User: Which surface of the target does this binder cover? The target is the Fervidolysin-like N-terminal prodomain domain-containing protein from Campylobacterales, and the binder is a nanobody.
Target sequence: MKIITIFFLLLASFVHASDNYYYQNNKQIKLTPVNSILRGNTNIDYYVNDKKILIGVSDKLIVKFYESSNLQKYLLEFNATVEKVLDVNLYLLKVKDKKSTLDVTNKLSEKEDIEYAHPDFLKTIKQR
Starting nanobody: QVQLQESGGGLVQPGGSLRLSCAASGSIGSINSMGWYRQAPGKQRELVAAIRSIGKTYYADSVKGRFTISRDNAKNTVYLQMNSLKPEDTAVYYCTAGVQLLYLDYWGQGTQVTVSS

A model of the two together, with the target as the first chain:
């Protein structure tokens, strides 16, 4: 019994570590944080994905519902607002802090009534 | 560039059963979700059931326990088994396929289901 409890706490500690990924086509895509010399005053965190593509993550995310009856519940749960209605059951949301965007989209992607959710990705800002 | 072909609609008595089929073709590797919506005359279109490419299902409350969505990956076909049908289930049923990368839903032509004595 004590060994099982200790093992469970260690698993919980691993879950608390920042896992940088997003869901695409129901699969987790790993992100590796990068230091960006392009960080001016923008509210963007930069990563590279598993195909070495540079990805910018702001305080905005895209979510598609199967049906949107829980939209207000999730806005309260995640301290988010609707920035724009993109289409039926398709929303651009804004979270309070860009550092929460990945976590929020990953939690949304696990909800039964969510078809998909992911950050509103920014392309490479400037070409060199 | 997804094509959807529905079949299996018809007339059935209350308490009866029907099985709808929807075969997908074209760019099927890009589909993240398939499902069924329905629309009765004068009503808004509503979700019935959906299945993600990983097999996770979702049902509207009105059909839970009576309808089952399933997928045959070899045939790229989804099925809706509809049991214990009620007159309230009378509608045109539309197969749908979601493509996340394009933010698009594809729709079939619809198949009529009529539940009547």
């Amino acid at each position: 019994m004590k060994i099982i409890t200790i093992f469970f706490l260690l698993l919980a500690s691993f879950v608390h570590a920042s896992d940088n990924y997003y869901y695409q086509n129901n699969k987790q895509i790993k992100l590796t944080p990068v230091n960006s010399i392009l960080r001016g005053n923008t509210n963007i965190d930069y990563y590279v994905n598993d195909k070495k593509i540079l990805i910018g993550v702001s305080d905005k995310l895209i979510v598609k519902f199967y049906e949107s009856s829980n939209l207000q519940k999730y806005l309260l749960e995640f301290n988010a607002t609707v920035e724009k209605v993109l289409d039926v059951n398709l929303y651009l949301l804004k979270v309070k802090d860009k550092k929460s965007t990945l976590d929020v989209t990953n939690k949304l992607s696990e909800k039964e009534d969510i078809e998909y959710a992911h950050p509103d990705f920014l392309k490479t800002i400037k070409q060199r | 560039q997804v094509q959807l072909q529905e079949s299996g609609g018809g007339l059935v008595q209350p308490g009866g059963s029907l099985r709808l089929s929807c075969a997908a073709s074209g760019s099927i590797g890009s589909i993240n979700s398939m499902g069924w919506y329905r629309q009765a005359p004068g009503k808004q279109r509503e979700l019935v059931a959906a299945i993600r490419s990983i097999g996770k299902t979702y049902y509207a409350d009105s059909v839970k326990g009576r309808f089952t969505i399933s997928r045959d990956n070899a045939k790229n076909t989804v099925y809706l088994q509809m049991n214990s049908l009620k007159p309230e289930d009378t509608a045109v049923y539309y197969c749908t396929a979601g493509v996340q990368l394009l933010y698009l839903d594809y729709w079939g032509q619809g198949t009529q289901v009529t539940v009547s004595s």

Advisor: It covers a mostly polar patch where several strands meet neighbouring loops. The strands supply Y23, Q24, I62, K64, L90, E115, Y116 and H118 of the target; the loops supply N25, N26, Y66, E67 and the stretch K111 to I114. Both chains are numbered sequentially, so the nanobody numbers don't follow an antibody scheme.

All three CDRs of the binder take part. In CDR1, N32 and S33 reach N25, N26, Y66 and E115. In CDR2, R52, S53 and I54 meet N26, while Y58 lies against Y66, E67, E112 and D113. In CDR3, Q100, L101 and Y103 cover the strands, and D105 forms a salt bridge with K64 while sitting uncomfortably near the like-charged E115.

The structures and the binding effects here are computed, not measured; they are plausible, but they remain predictions. Each mutant is compared with the parent sequence, meaning the best design so far, and replaces it only if it is predicted to do better.

User: Start with S30N+Y103N, one swap in CDR1 and one in CDR3. What happens?

Advisor: This mutant is predicted to destabilize the complex strongly, so the parent sequence stays. S30 has only a marginal contact with N25, but Y103 lies against I62, L90, Y116 and H118 and hydrogen-bonds to H118. The model gives no reliable placement for either asparagine. A likely reason is that asparagine lacks the aromatic ring that covers this patch, though the pair doesn't separate the two swaps.

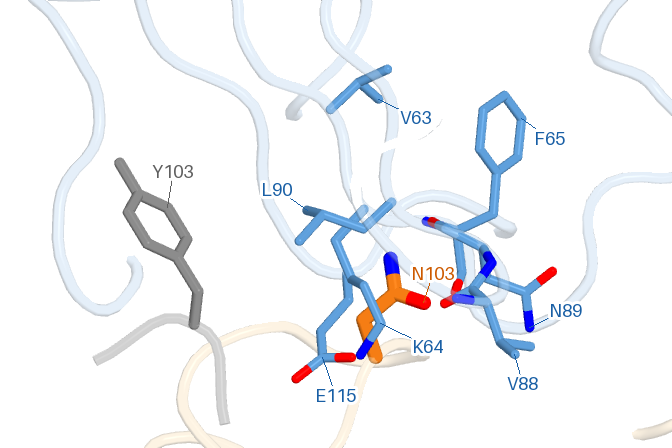
Close-up of Y103N laid onto the earlier design's pose, with the old side chain gray, the new one orange and target residues V63, K64, F65, V88, N89, L90 and E115 blue. Only one of the repeated predictions is pictured each time, with dashes for its possible hydrogen bonds; the text counts only contacts that most of the models share.

User: And I31V+R52F, in CDR1 and CDR2?

Advisor: A large loss again: the mutant is predicted to destabilize the complex, and neither swap is kept. I31 has no steady contact with the target. R52 rests on N26, and its side chain hydrogen-bonds to the backbone of S109, K111 and I114. Phenylalanine can't form those hydrogen bonds, which probably matters here, but the new interface isn't modelled with confidence.

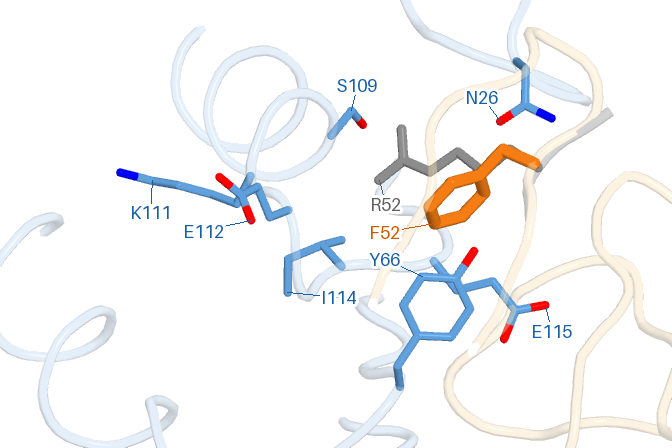
Close-up of R52F laid onto the earlier design's pose, with target residues N26, Y66, S109, K111, E112, I114 and E115.

User: Does R52Y, on its own, give a different answer? Tyrosine at least has a hydroxyl.

Advisor: No, R52Y is also predicted to destabilize the complex by a wide margin. With a single swap, the effect belongs to position 52. The arginine's contacts with N26 and the 109–114 stretch are the ones at stake, and the tyrosine has no dependable modelled position. One hydroxyl probably can't stand in for a long, charged side chain with several hydrogen bonds.

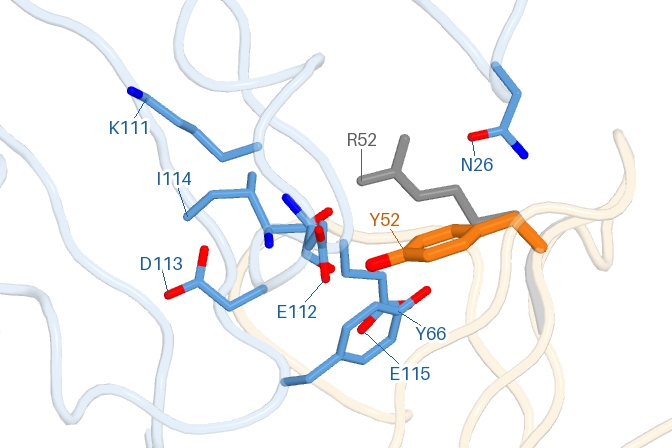
Close-up of R52Y laid onto the earlier design's pose, with target residues N26, Y66, K111, E112, D113, I114 and E115.

User: What about Y58N, near the end of CDR2?

Advisor: It is predicted to destabilize the complex, and the effect is large. Y58 touches Y66, E67, E112 and D113 and hydrogen-bonds to E67. Asparagine is polar too, but it is smaller and has no ring, so it probably can't cover the same area. Its own contacts can't be read reliably, and the parent sequence is unchanged.

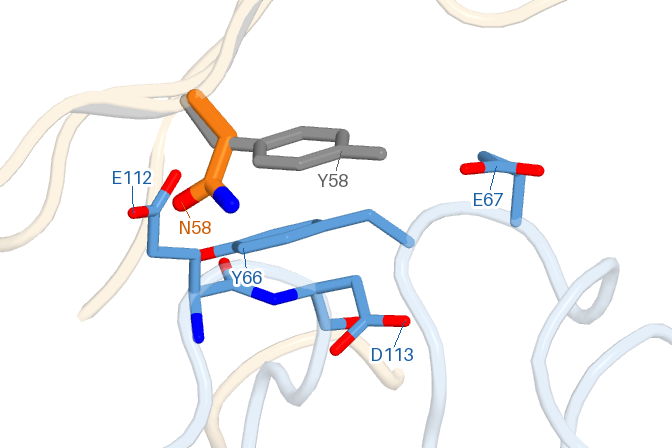
Close-up of Y58N laid onto the earlier design's pose, with target residues Y66, E67, E112 and D113.

User: Next, G29T+S33G, both in CDR1?

Advisor: The complex is predicted to be much less stable with this pair. G29 makes no steady contact, whereas S33 hydrogen-bonds to Y66 and touches both Y66 and E115. Glycine has no side chain to offer that hydrogen bond, a plausible cause, though the contribution of G29T can't be ruled out. The model doesn't settle on a pose.

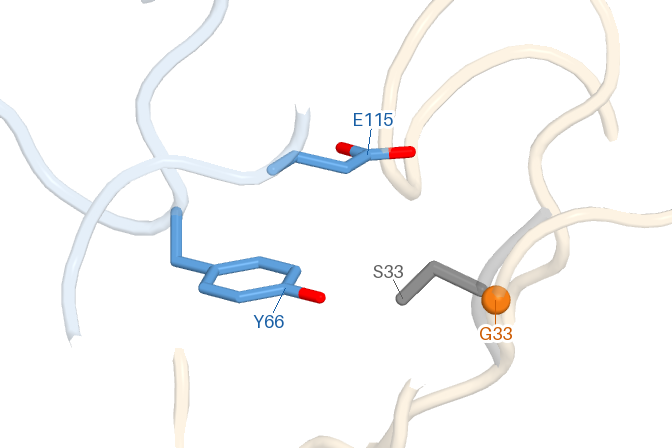
Close-up of S33G laid onto the earlier design's pose, with target residues Y66 and E115.

User: How does N32Y+Y58T fare, pairing CDR1 with CDR2?

Advisor: Badly: it is predicted to destabilize the complex to a large degree. N32 touches N25, hydrogen-bonds to E115 and, through its backbone, to N26. Y58 has the broad contacts already described. Threonine is much smaller than tyrosine, so lost coverage at 58 is a likely part of the problem; what N32Y does by itself stays unknown.

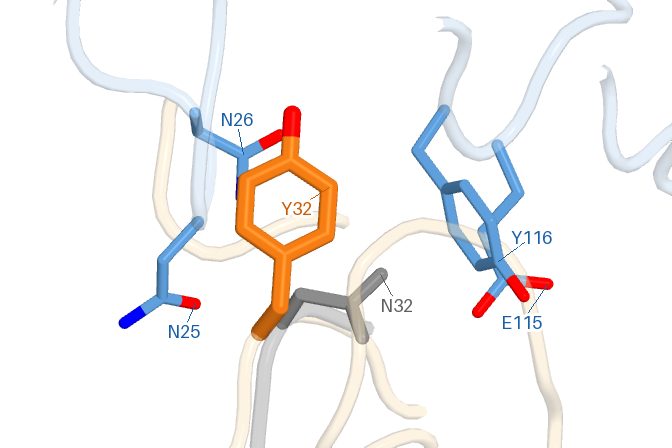
Close-up of N32Y laid onto the earlier design's pose, with target residues N25, N26, E115 and Y116.

User: Now L101V in CDR3?

Advisor: This swap is predicted to leave stability about where it was, so the parent sequence keeps its leucine. L101 rests on Q24, and V101 does the same. The two side chains are both hydrophobic and differ little in size, which probably explains the tie.

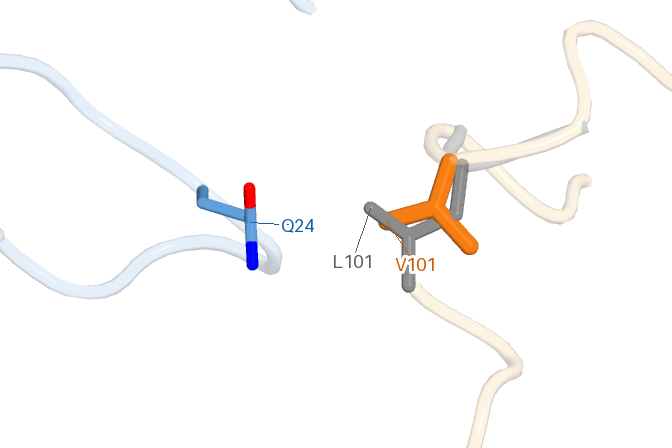
Close-up of L101V with target residue Q24.

User: Staying in CDR3, what does Y103H+L104R do?

Advisor: It is predicted to stabilize the complex, and both swaps carry forward into a new parent sequence. H103 keeps its contacts with I62 and Y116 and the hydrogen bond to H118, but gives up L90. R104, like L104, has no steady contact.

Elsewhere, L47 now also touches E67, and the side chain of Q100 adds contact with Q24 and a hydrogen bond to the backbone of Y23. Y37 loses its hydrogen bond to the backbone of Y66. Histidine is still an aromatic ring that can hydrogen-bond, which may be why it is accepted here, but the gain can't be assigned to either swap alone.

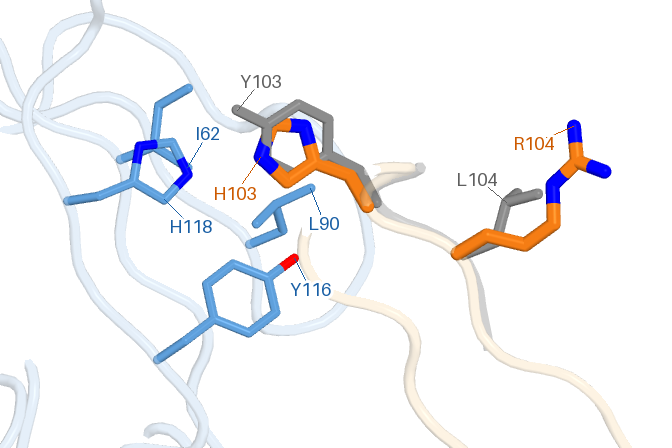
Close-up of Y103H and L104R with target residues I62, L90, Y116 and H118.

User: On that new parent, what does I54V do in CDR2?

Advisor: Next to nothing: predicted stability is about the same, and I54 stays. Isoleucine and valine both rest on N26. Removing one carbon from a hydrophobic side chain seems too small a change to matter.

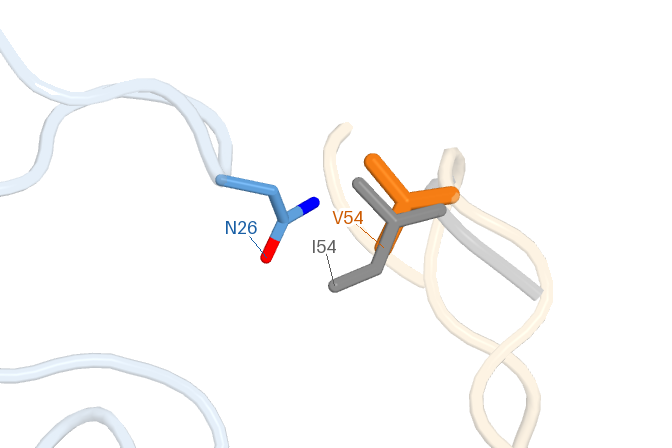
Close-up of I54V with target residue N26.

User: And R52V+D105W, one swap in CDR2 and one in CDR3?

Advisor: That mutant is predicted to destabilize the complex severely. In the current parent, R52 touches N26 and hydrogen-bonds to the backbone of S109 and K111, while D105 holds its salt bridge with K64. Both new side chains are uncharged, so neither can replace what the charged one offers. The pair doesn't show which loss weighs more, and its pose is uncertain.

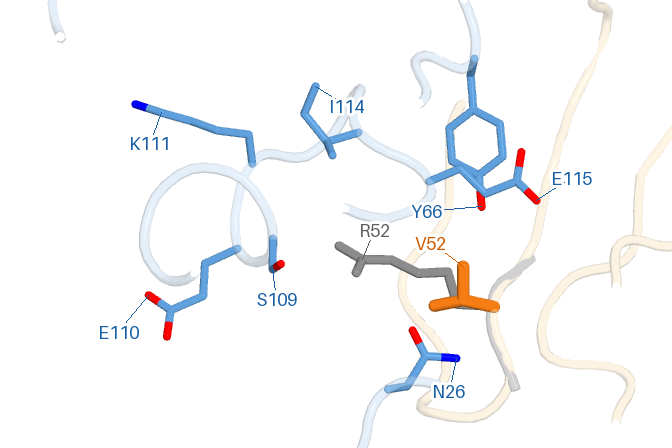
Close-up of R52V laid onto the earlier design's pose, with target residues N26, Y66, S109, E110, K111, I114 and E115.

User: N32D+R52Y brings tyrosine back to position 52, with a CDR1 swap beside it. Any better?

Advisor: No, it is predicted to destabilize the complex, again by a large margin. R52Y gives a similar result alone on the earlier parent, so it may account for much of this. N32 hydrogen-bonds to the target's E115, and an aspartate there would probably add repulsion between like charges. The model offers no firm contacts to check that.

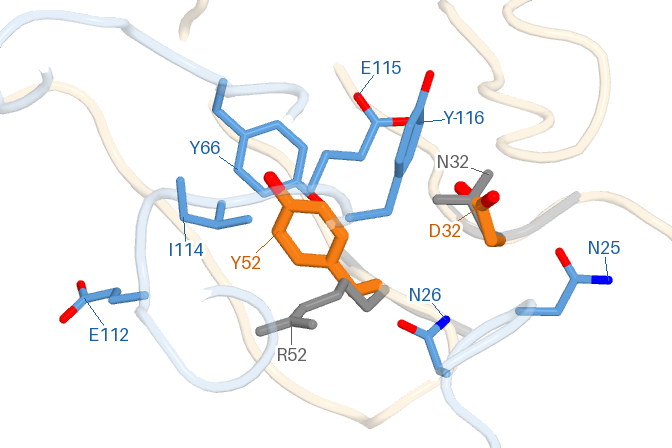
Close-up of N32D and R52Y laid onto the earlier design's pose, with target residues N25, N26, Y66, E112, I114, E115 and Y116.

User: What about A50E+Y58T, both in CDR2?

Advisor: The mutant is predicted to be far less stable than the parent sequence. A50 is a small residue resting on Y66, and Y58 spans Y66, E67, E112 and D113. Glutamate brings a negative charge to a region already holding E67, E112, D113 and E115, which is probably unfavourable. T58 changes at the same time, so the blame can't be divided.

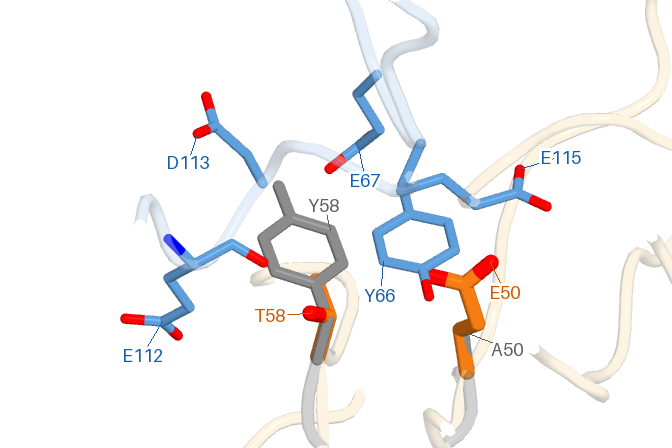
Close-up of A50E and Y58T laid onto the earlier design's pose, with target residues Y66, E67, E112, D113 and E115.

User: Suppose both positions become hydrophobic instead: A50I+Y58V?

Advisor: This mutant, too, is predicted to destabilize the complex strongly, but here the pose is clear enough to read. I50 still touches Y66. V58 keeps only E112, losing Y66, E67 and D113 along with the hydrogen bond to E67. Nearby, N32 loses its backbone hydrogen bond to N26 and S33 its contact with E115; R52 trades its packing against N26 for a hydrogen bond. Valine is probably too small and too nonpolar to do the tyrosine's work, though A50I may contribute.

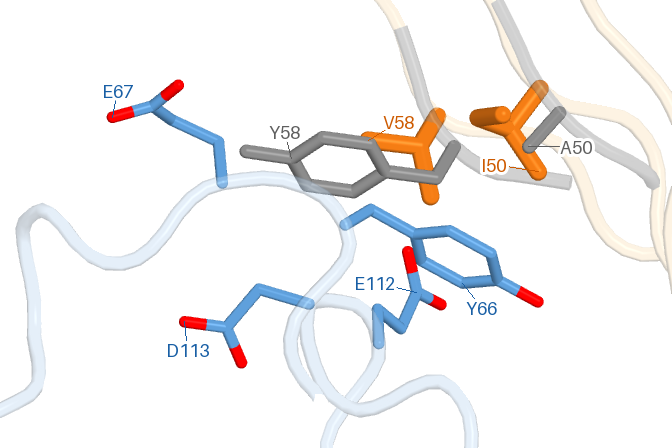
Close-up of A50I and Y58V with target residues Y66, E67, E112 and D113.

User: Then S53N, also in CDR2?

Advisor: S53N is predicted to stabilize the complex, and it joins Y103H and L104R in the parent sequence. S53 hydrogen-bonds to N26. N53 keeps that bond, and its side chain adds another to the backbone of N25. Asparagine's larger polar side chain probably makes the extra bond possible, and as a lone swap it earns the credit.

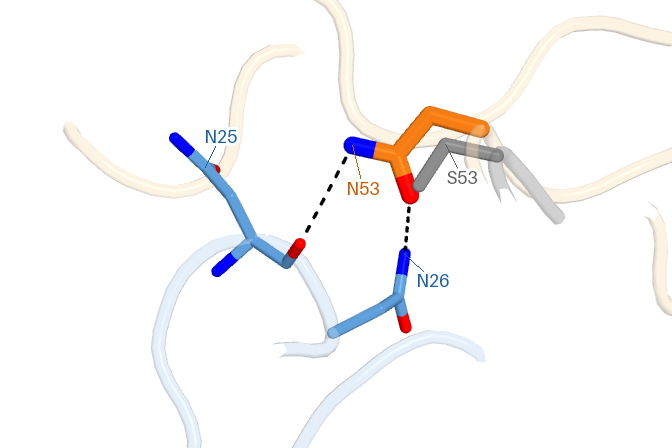
Close-up of S53N with target residues N25 and N26.

User: Does I54V behave differently now that N53 sits beside it?

Advisor: No, predicted stability is again essentially unchanged, and isoleucine stays. Both side chains rest on N26, as before, so the similarity in size and character still seems to decide it.

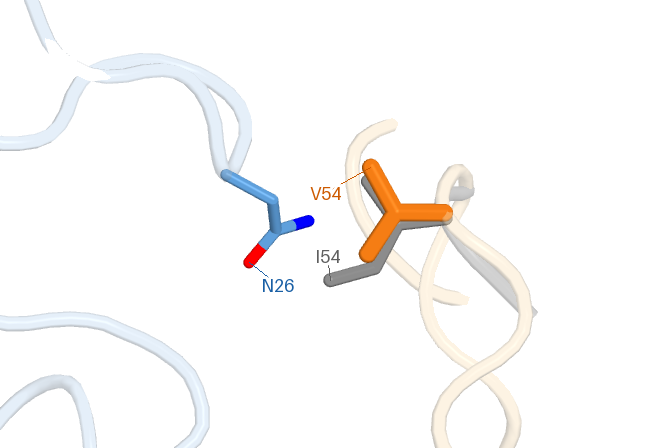
Close-up of I54V with target residue N26.

User: G29D puts a charge into CDR1. What follows?

Advisor: No real change in predicted stability, so the swap isn't carried forward. G29 has no steady contact, and D29 only grazes N25. A side chain this far from the target probably has little to influence.

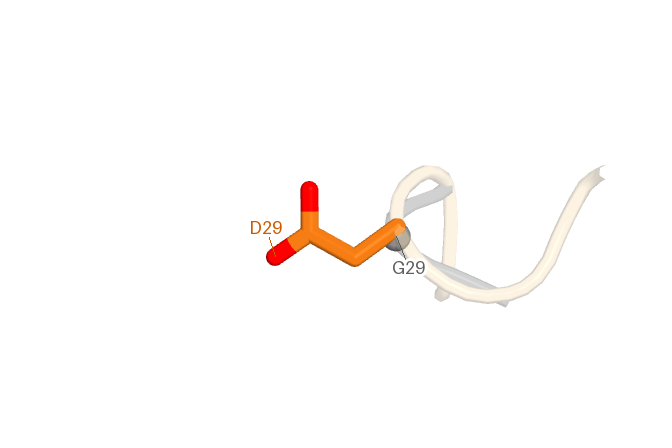
Close-up of G29D, where no target residue is close enough to be drawn.

User: And I28T+I54V?

Advisor: The pair is predicted to be roughly neutral, and the parent sequence stands. Position 28 has no steady contact before or after, and V54 rests on N26 as I54 does. Y37 regains its hydrogen bond to the backbone of Y66, yet the prediction doesn't improve; the contacts don't explain why.

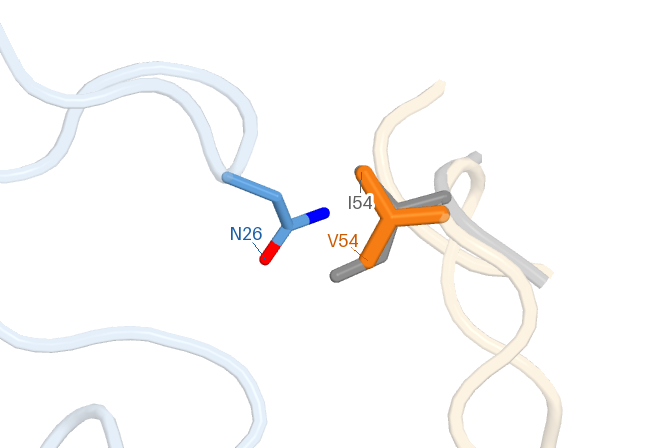
Close-up of I54V, from the mutant I28T+I54V, with target residue N26.

User: L101N makes position 101 polar. How does it do?

Advisor: It is predicted to make little difference, and L101 remains. N101 swaps the leucine's contact with Q24 for a hydrogen bond to it. Around it, H103 gains L90, packing against H118 and a hydrogen bond to Y116, but loses its hydrogen bond to H118, and Q100 loses the one to the backbone of Y23. These gains and losses probably offset each other.

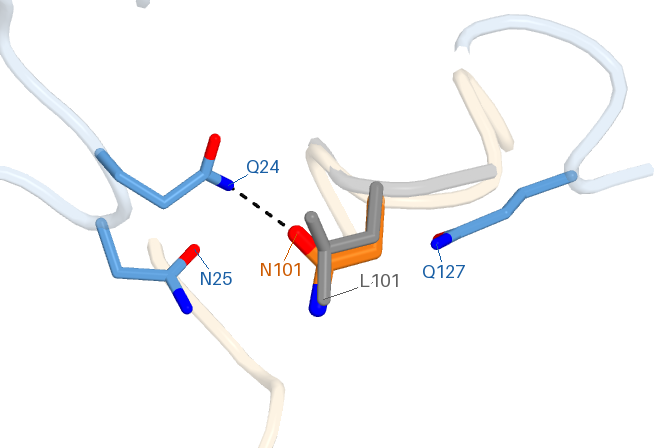
Close-up of L101N with target residues Q24, N25 and Q127.

User: So which design comes out best?

Advisor: The parent sequence carrying S53N+Y103H+L104R. It is predicted to be far more stable in complex than the starting design, and its interface is modelled with confidence.
Best design: QVQLQESGGGLVQPGGSLRLSCAASGSIGSINSMGWYRQAPGKQRELVAAIRNIGKTYYADSVKGRFTISRDNAKNTVYLQMNSLKPEDTAVYYCTAGVQLLHRDYWGQGTQVTVSS

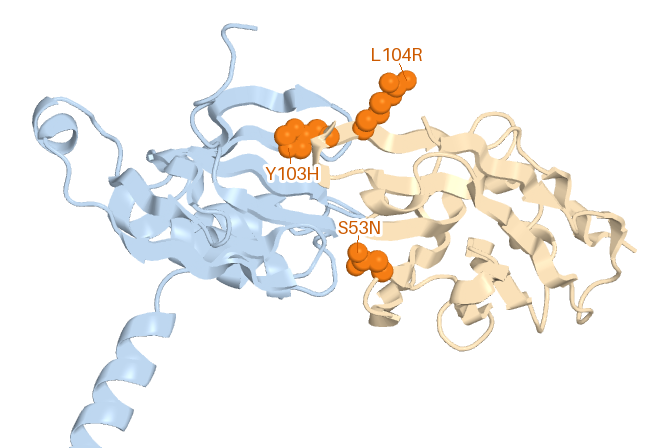
The whole final complex, with the target pale blue, the binder pale orange and the side chains that differ from the start shown as orange spheres.

User: What does this target want from a binder, then?

Advisor: The predictions favor a long, positively charged, hydrogen-bonding side chain at 52, facing N26 and the backbone of the 111–114 loop. Tyrosine fails there alone, and phenylalanine and valine fail in pairs. They also favor a large aromatic with a hydroxyl at 58, against Y66, E67, E112 and D113: asparagine fails alone, threonine and valine in company.

At 53, asparagine suits the polar N25 and N26. At 103, an aromatic ring that can hydrogen-bond looks suitable beside I62, Y116 and H118, though both histidine and asparagine are tried only alongside other swaps. Position 54 accepts isoleucine or valine against N26, and 101 tolerates leucine, valine or asparagine beside Q24.

Some advice is more tentative. Keeping N32, S33, a small residue at 50 and the D105 salt bridge with K64 is sensible, but every swap there comes with another. What to avoid is clearer: trimming Y58, replacing R52, and, more cautiously, adding negative charge near the acidic cluster of E67, E112, D113 and E115.